Side-chain replacements in a minibinder against an actinomycete acyl carrier protein

The surface covered on this acyl carrier protein, from Actinomycetes, ran from a glycine-containing loop, over a serine at the start of a helix, to a patch of mostly nonpolar side chains. A 66-residue helical minibinder lay across it. Every structure and binding effect described here was computed, and none was measured.

Target sequence: MSERVPTSTRDEVRQRILDWLGEELGDPHITGADNFLELGGHSMMAIELKTRIAREYGLSIGLADLFQRSISVAVARAEDGKATV

Starting binder sequence: PPSPEEREALKRDQRALIDFLPRLAPIPEDLVAAARRLVDAGREDEAGGLLYEMTQRVREAPAARQ

Predicted starting complex, target first:
């Protein structure tokens, strides 16, 4: 479970992801309610996003969660430490 | 150029997606096998292209459209 990472850090991670996706996809109005695939994201973007967040925050976002859930849920479900699918 | 550790991490993530995506939608086994071979051969750019195609199959699947 990911409850060891503070909620404020997860809010920061969520916003960082939204900023990056907004730049990458050219859409500054992306929200945490949006789904990565529905926004036009693809596998290599997902891997880059996961890699950056793990490096910068120590938080492992699940690639499966990015594909199946909202960005907010994927961040809330992310685990401390090593990346998992 | 990426470090050996960065390349290994990329391969691991690509391999995980290749194994995962077929669980979300039907993807031709030939495509999955080809992507896996490219990752194992260190041809990450080409594997990325096949992963893009696999993601499109998931995006277009009836379950994803509902």
């Amino acid at each position: 479970m990911s409850e060891r990472v503070p909620t404020s850090t997860r809010d920061e991670v969520r916003q960082r992801i939204l900023d990056w996706l907004g730049e990458e996809l050219g859409d500054p109005h992306i929200t945490g309610a949006d789904n990565f695939l529905e926004l036009g994201g693809h596998s290599m973007m997902a891997i880059e996003l996961k890699t950056r967040i793990a490096r910068e925050y120590g938080l492992s976002i699940g690639l499966a969660d990015l594909f199946q859930r909202s960005i907010s849920v994927a961040v809330a479900r992310a685990e401390d430490g090593k990346a998992t699918v | 150029p990426p470090s050996p550790e960065e390349r290994e991490a990329l391969k691991r993530d690509q391999r995980a997606l290749i194994d995962f995506l077929p669980r979300l939608a039907p993807i031709p086994e030939d495509l999955v096998a080809a992507a896996r071979r490219l990752v194992d051969a260190g041809r990450e750019d080409e594997a990325g292209g096949l992963l893009y195609e696999m993601t499109q199959r998931v995006r277009e699947a009836p379950a994803a459209r509902q």

The binder's first helix lay against the target's Met44, Ile47, Lys50 and Phe67, while its third faced target residues Leu37 to Ser43. Each mutant was compared with the parent, the best design up to that point. Replaced residues always belong to the binder, and the partners they touched belong to the target.

The first mutant had asparagine in place of Ala16, which had no steady partner, and valine in place of Thr55, which hydrogen-bonded to Ser43. It underperformed in silico, and its position on the target was uncertain. Valine resembles threonine in shape but lacks the hydroxyl, a possible cause that could not be separated from the other replacement.

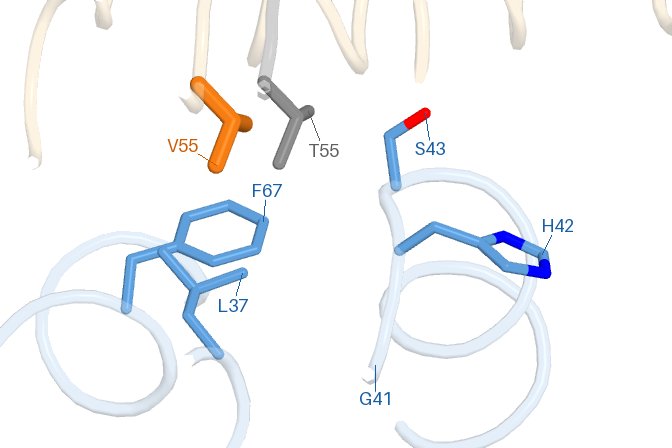
Valine in place of Thr55 near target His42, Ser43 and Phe67, with the old side chain gray, the new one orange and the target blue. Only one of the repeated predictions is pictured each time, with dashes for its possible hydrogen bonds; the text follows the consensus of the predictions, so the two can differ.

Methionine in place of Asp13 came with arginine in place of Thr55. Asp13 had rested against Ile47 and formed a salt bridge with Lys50, and Thr55 had bonded to Ser43. The modelled interaction got weaker, with no reliable binding geometry. Either the lost negative charge or the much longer side chain beside Ser43 could have been responsible.

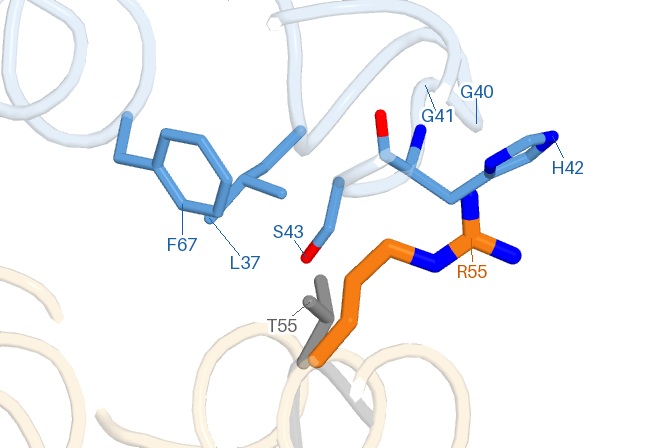
Arginine in place of Thr55, laid onto the parent's pose, near target His42, Ser43 and Phe67.

Another mutant carried asparagine in place of Asp13, the partner of Lys50, and phenylalanine in place of Leu24, which lay on Phe67 and Gln68. The pair was predicted to destabilize the complex, and the binder could not be placed with confidence. The amide gave up a charge and the ring added bulk, but neither was tested alone.

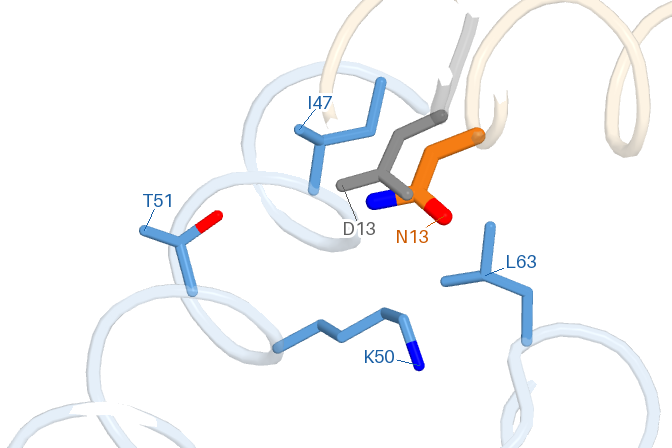
Asparagine in place of Asp13, near target Ile47, Lys50 and Leu63.

Threonine in place of Leu24 and leucine in place of Thr55 altered the contact with Phe67 and Gln68 and the partner of Ser43. This was expected to be a weaker binder, again without a dependable arrangement. It may have suffered from a shorter reach at position 24, from the missing hydroxyl at 55, or from both.

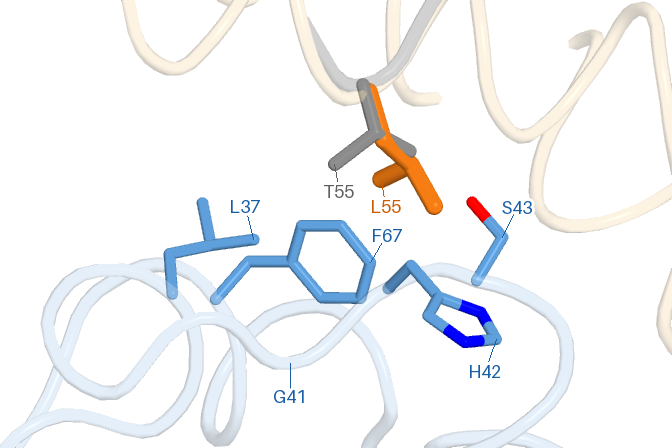
Leucine in place of Thr55, overlaid on the parent's pose, near target His42, Ser43 and Phe67.

Alanine in place of Leu21, which touched Phe67, was combined with isoleucine in place of Val58, which only grazed Leu37. The mutant underperformed in silico and had no well-defined position. Alanine may have left part of the Phe67 ring uncovered, though there were no trustworthy contacts to confirm it.

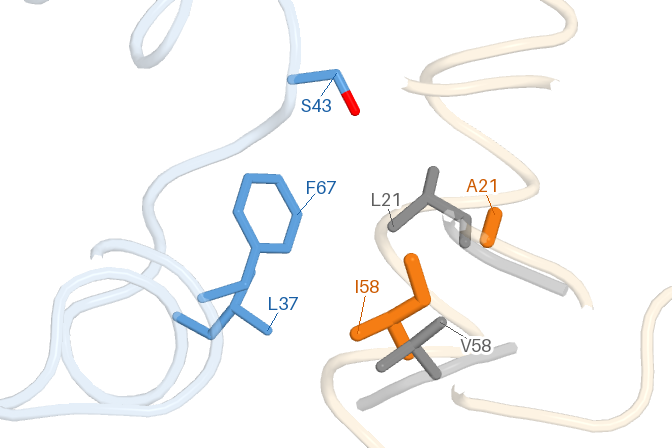
Alanine in place of Leu21 and isoleucine in place of Val58, set on the parent's pose, with target Leu37, Ser43 and Phe67.

Next came methionine in place of both Leu24, on Phe67 and Gln68, and Pro62, which had no lasting target contact. These were predicted to stabilize the complex, and the mutant became the parent. Met24 kept the same partners, while Met62 reached Leu37 and Glu38. The wider footprint plausibly helped, although the two replacements were not separated. Meanwhile the binder's Gln14 eased off Met44, and its Leu51 backbone and Thr55 lost their hydrogen bonds to Ser43.

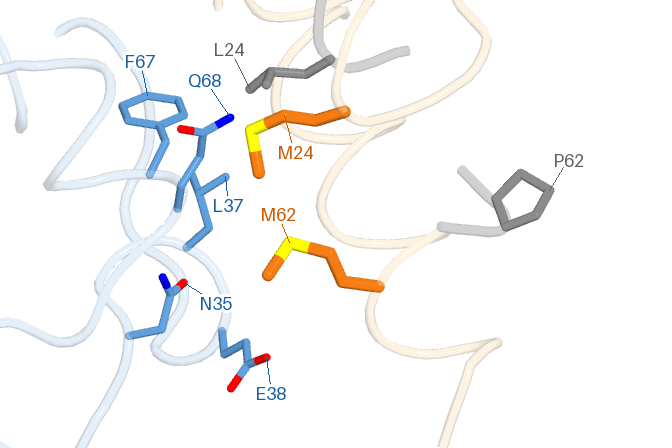
Methionine in place of Leu24 and Pro62, with target Leu37, Glu38, Phe67 and Gln68.

Tyrosine in place of Leu17 changed a residue nestled among Ser43, Ile47, Leu63 and Phe67. The modelled interaction got much weaker, and no convincing arrangement emerged. A rigid ring with a polar tip was probably a poor fit for this enclosed, largely nonpolar site.

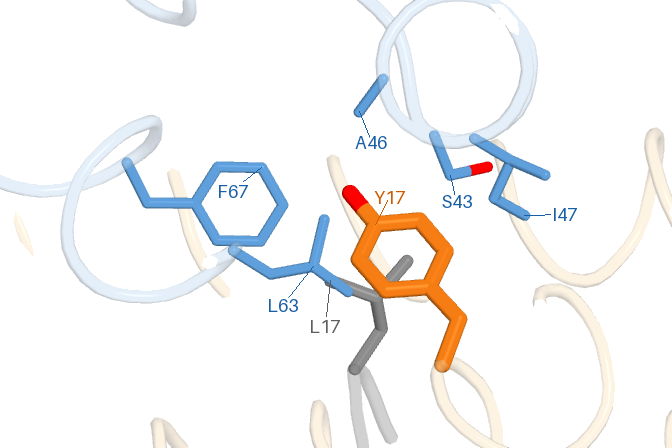
Tyrosine in place of Leu17, among target Ser43, Ile47, Leu63 and Phe67.

Aspartate in place of Tyr52 changed a residue that leaned on His42. The mutant outperformed the parent in silico by a wide margin and was carried forward. Asp52 still touched His42 and added hydrogen bonds to the backbone of Ser43 and Met44, while the binder's Leu51 and Thr55 regained their bonds to Ser43. The first turn of a helix exposes backbone NH groups and carries partial positive charge, so the short carboxylate probably served as a cap for this target helix.

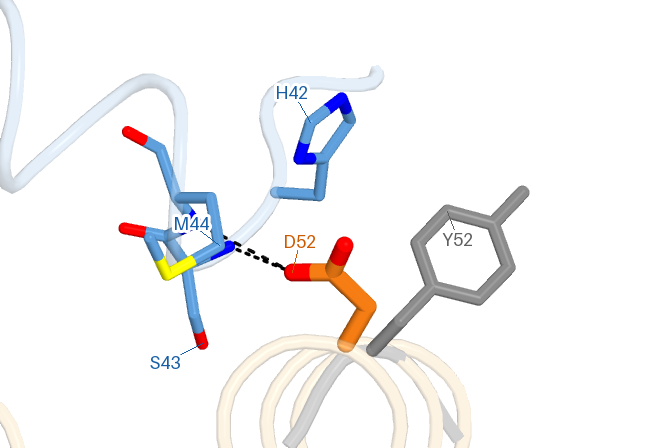
Aspartate in place of Tyr52, beside target His42, Ser43 and Met44.

Tryptophan in place of Gln14, which by then only brushed Met44 and Ile47, was predicted to destabilize the complex greatly. Trp14 settled against Ile47 and the binder's Asp52 gained a bond to Ser43, but its Leu51 and Thr55 lost theirs. The bulky ring may have shifted the binder enough to disturb that polar cluster.

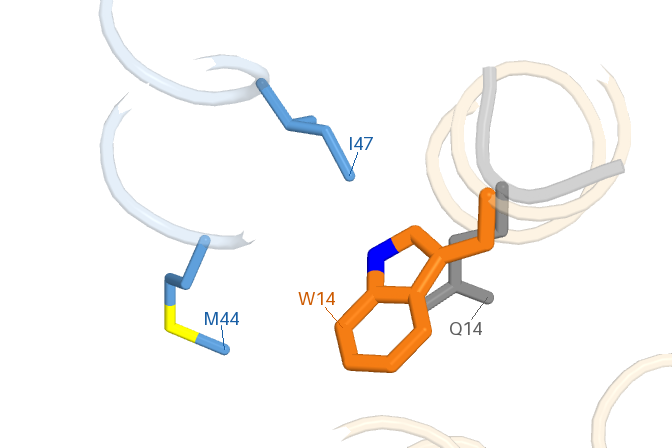
Tryptophan in place of Gln14, beside target Met44 and Ile47.

With tyrosine in place of Gln14, the same light contact with Met44 and Ile47, the mutant was expected to be a far weaker binder. Tyr14 pressed against both residues, and the binder's Asp13 lost its salt bridge to Lys50. Taken with tryptophan, this suggested that a rigid ring suited the position poorly even when it added contact.

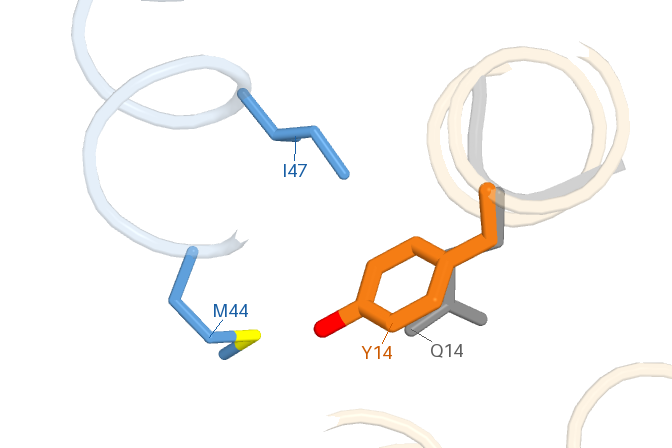
Tyrosine in place of Gln14, beside target Met44 and Ile47.

Tyrosine in place of Glu6, then salt-bridged to Arg55, accompanied alanine in place of Leu17, in the hollow between Ile47 and Phe67. The modelled interaction got weaker. Tyr6 touched Thr51 instead, and Ala17 retained only Phe67. The binder's Val58 gained contact with Leu37, but its Asp13 salt bridge and Thr55 hydrogen bond disappeared. An underfilled hollow and the lost charge pairs were both plausible costs.

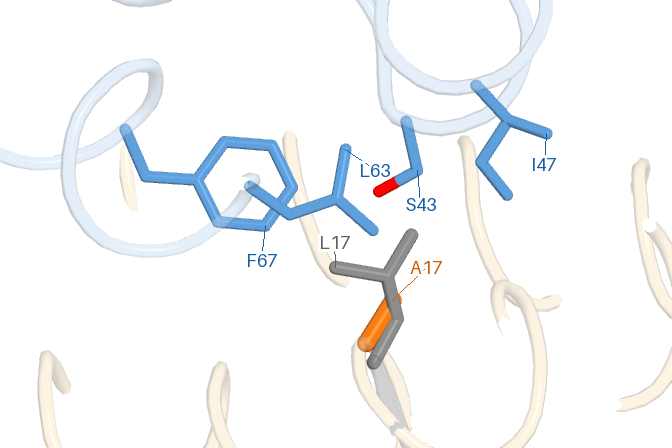
Alanine in place of Leu17, among target Ser43, Ile47, Leu63 and Phe67.

One mutant combined histidine in place of Gln14, methionine in place of Leu17, isoleucine in place of Met24 and alanine in place of Leu51. The old residues had, respectively, skimmed Met44 and Ile47, filled the hollow, touched Phe67 and Gln68, and bonded to Ser43 through the backbone. It underperformed heavily in silico. His14 lay against Met44 and Ile47, but Met17 lost Leu63, Ile24 lost Phe67, and Ala51 scarcely reached Ser43. The binder's Asp13 and Thr55 also lost their polar links. Scattered gains elsewhere apparently did not compensate, and no single replacement could be blamed.

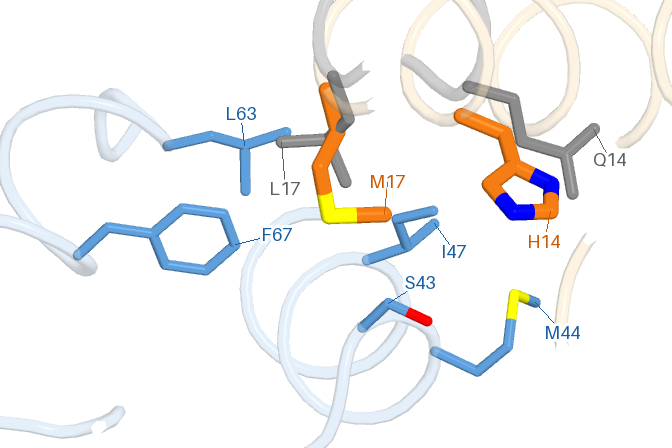
Methionine in place of Leu17 and histidine in place of Gln14, with target Met44, Ile47, Leu63 and Phe67.

Methionine in place of Leu10, which touched Ile47, was paired with glutamate in place of Leu21, which touched Phe67. This was expected to be a stronger binder and became the parent. Met10 reached both Met44 and Ile47. Glu21 kept Phe67 and added a hydrogen bond to Ser43, presumably because its hydrocarbon stem could lie on the ring while its tip met the serine. Either replacement could have supplied the gain, which came despite the loss of the binder's Asp13 salt bridge and Leu51 backbone bond.

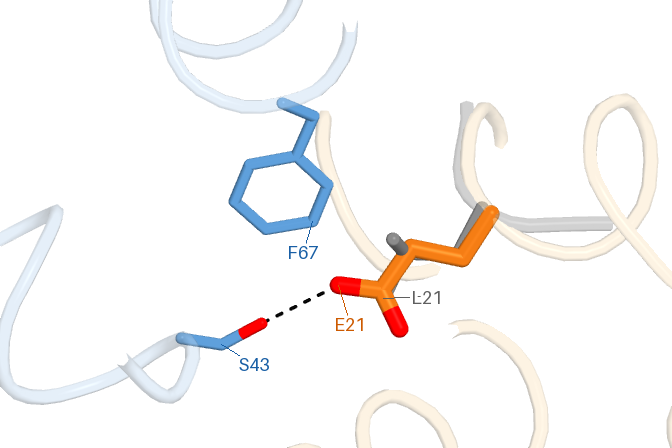
Glutamate in place of Leu21, beside target Ser43 and Phe67.

The next mutant had methionine in place of Gln14, now against Met44 and Ile47, and leucine in place of Phe20, against Ala64, Phe67 and Gln68. It also had methionine in place of Leu31 and arginine in place of Glu53, neither in steady contact with the target. The set was predicted to stabilize the complex and was kept. Met14 held the same partners, Leu20 gave up Gln68, and the other two stayed off the interface. A flexible nonpolar chain may suit Met44 and Ile47, but the contacts did not explain the gain.

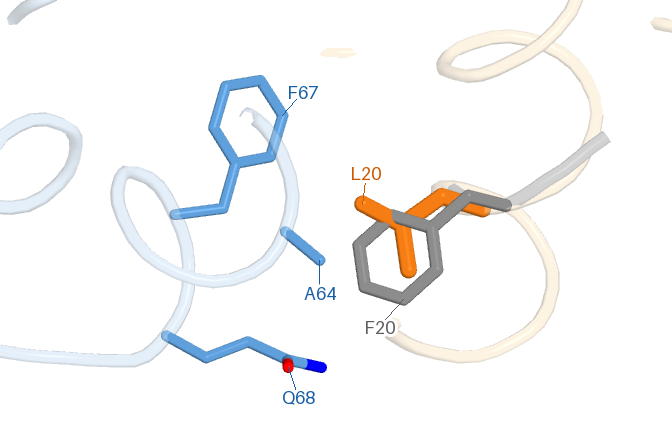
Leucine in place of Phe20, beside target Ala64, Phe67 and Gln68.

Methionine in place of Glu6, the partner of Arg55, came with glutamate in place of Arg59, which hydrogen-bonded to the backbone of Leu37, Gly40 and Gly41. The modelled interaction got far weaker, and the binder's placement became unreliable. Glutamate cannot donate hydrogen bonds to backbone carbonyls as arginine does, though the removal of the salt-bridging Glu6 may also have mattered.

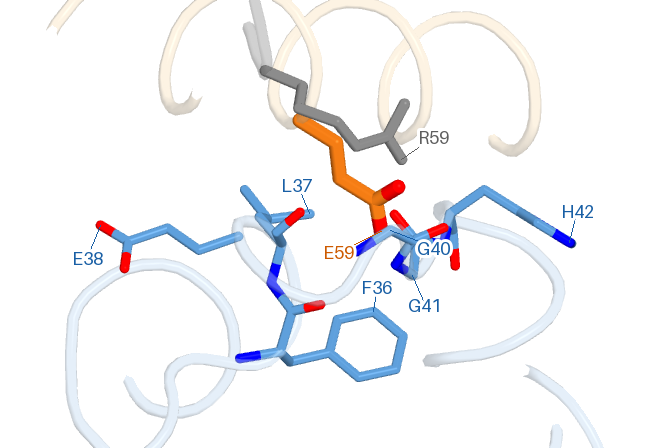
Glutamate in place of Arg59, superimposed on the parent's pose, near target Leu37, Gly40 and Gly41.

Aspartate in place of Arg43, a binder loop residue without a steady partner, was joined by asparagine in place of Gly48, which just reached Met44. The pair was predicted to destabilize the complex severely, leaving the binding geometry in doubt. Such sparse contacts offered no explanation, although position 48 may have had little room for a side chain.

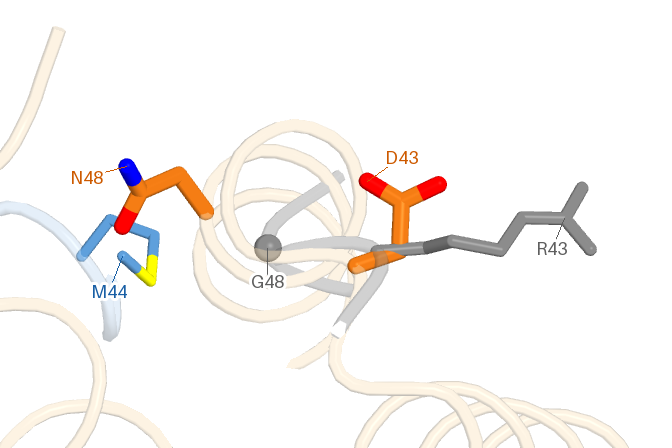
Asparagine in place of Gly48 and aspartate in place of Arg43, laid onto the parent's pose, with target Met44.

A further mutant had tryptophan in place of Met10, by then only glancing off Met44 and Ile47, along with leucine in place of Glu21, glutamate in place of Asp52 and isoleucine in place of Thr55. Those last three old residues all hydrogen-bonded to Ser43, and Asp52 also bonded to His42 and Met44. It was expected to be a much weaker binder. Trp10 hardly met Ile47, while Leu21 and Ile55 made only nonpolar contacts. Glu52 bonded to Ser43 but no longer to His42 or Met44. The thinner polar network was a likely cause, though no replacement was isolated.

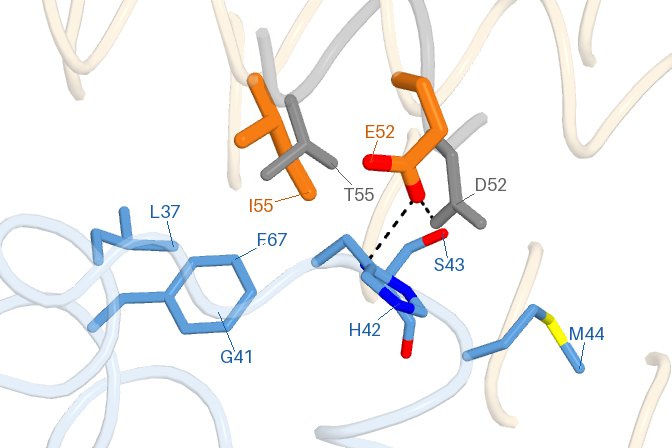
Isoleucine in place of Thr55 and glutamate in place of Asp52, near target His42, Ser43, Met44 and Phe67.

The best design overall was the parent that introduced Met14, Leu20, Met31 and Arg53, and it inherited Met10, Glu21, Met24, Asp52 and Met62. It far outperformed the starting binder in silico, with a confidently predicted interface.

Its sequence: PPSPEEREAMKRDMRALIDLEPRMAPIPEDMVAAARRLVDAGREDEAGGLLDRMTQRVREAMAARQ

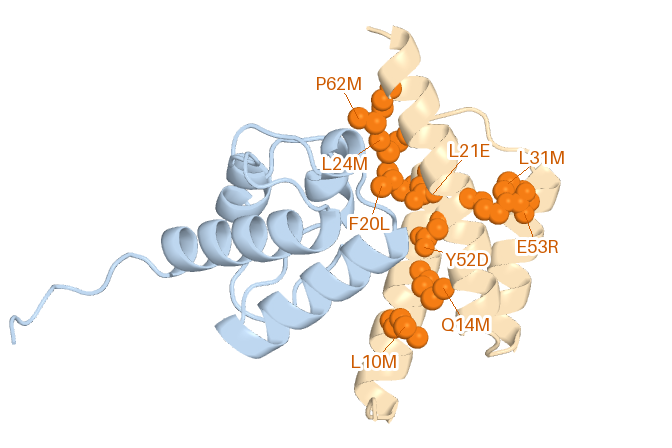
The whole final complex, with the target pale blue, the binder pale orange and side chains that differ from the start as orange spheres.

The predictions favored, above all, polar partners around the target's Ser43. Aspartate at binder position 52 gave the only gain traced to a single replacement, and Glu21 and Thr55 completed the cluster. Every mutant that replaced Thr55 underperformed, though always alongside other changes. Arginine at 59 suited the backbone of the target loop, and Glu6 paired with the target's Arg55, whereas the salt bridge from Asp13 to the target's Lys50 appeared dispensable.

On the nonpolar patch, the models favored leucine at binder position 17 between the target's Ile47 and Phe67, with methionine at 14, leucine at 20 and methionine at 24 around it, and methionine at 62 reaching the target's Leu37. They argued against aromatic rings at 14 and 17 and, less directly, against shrinking Leu17 or stripping hydrogen-bond partners from the target's Ser43 and its neighboring loop.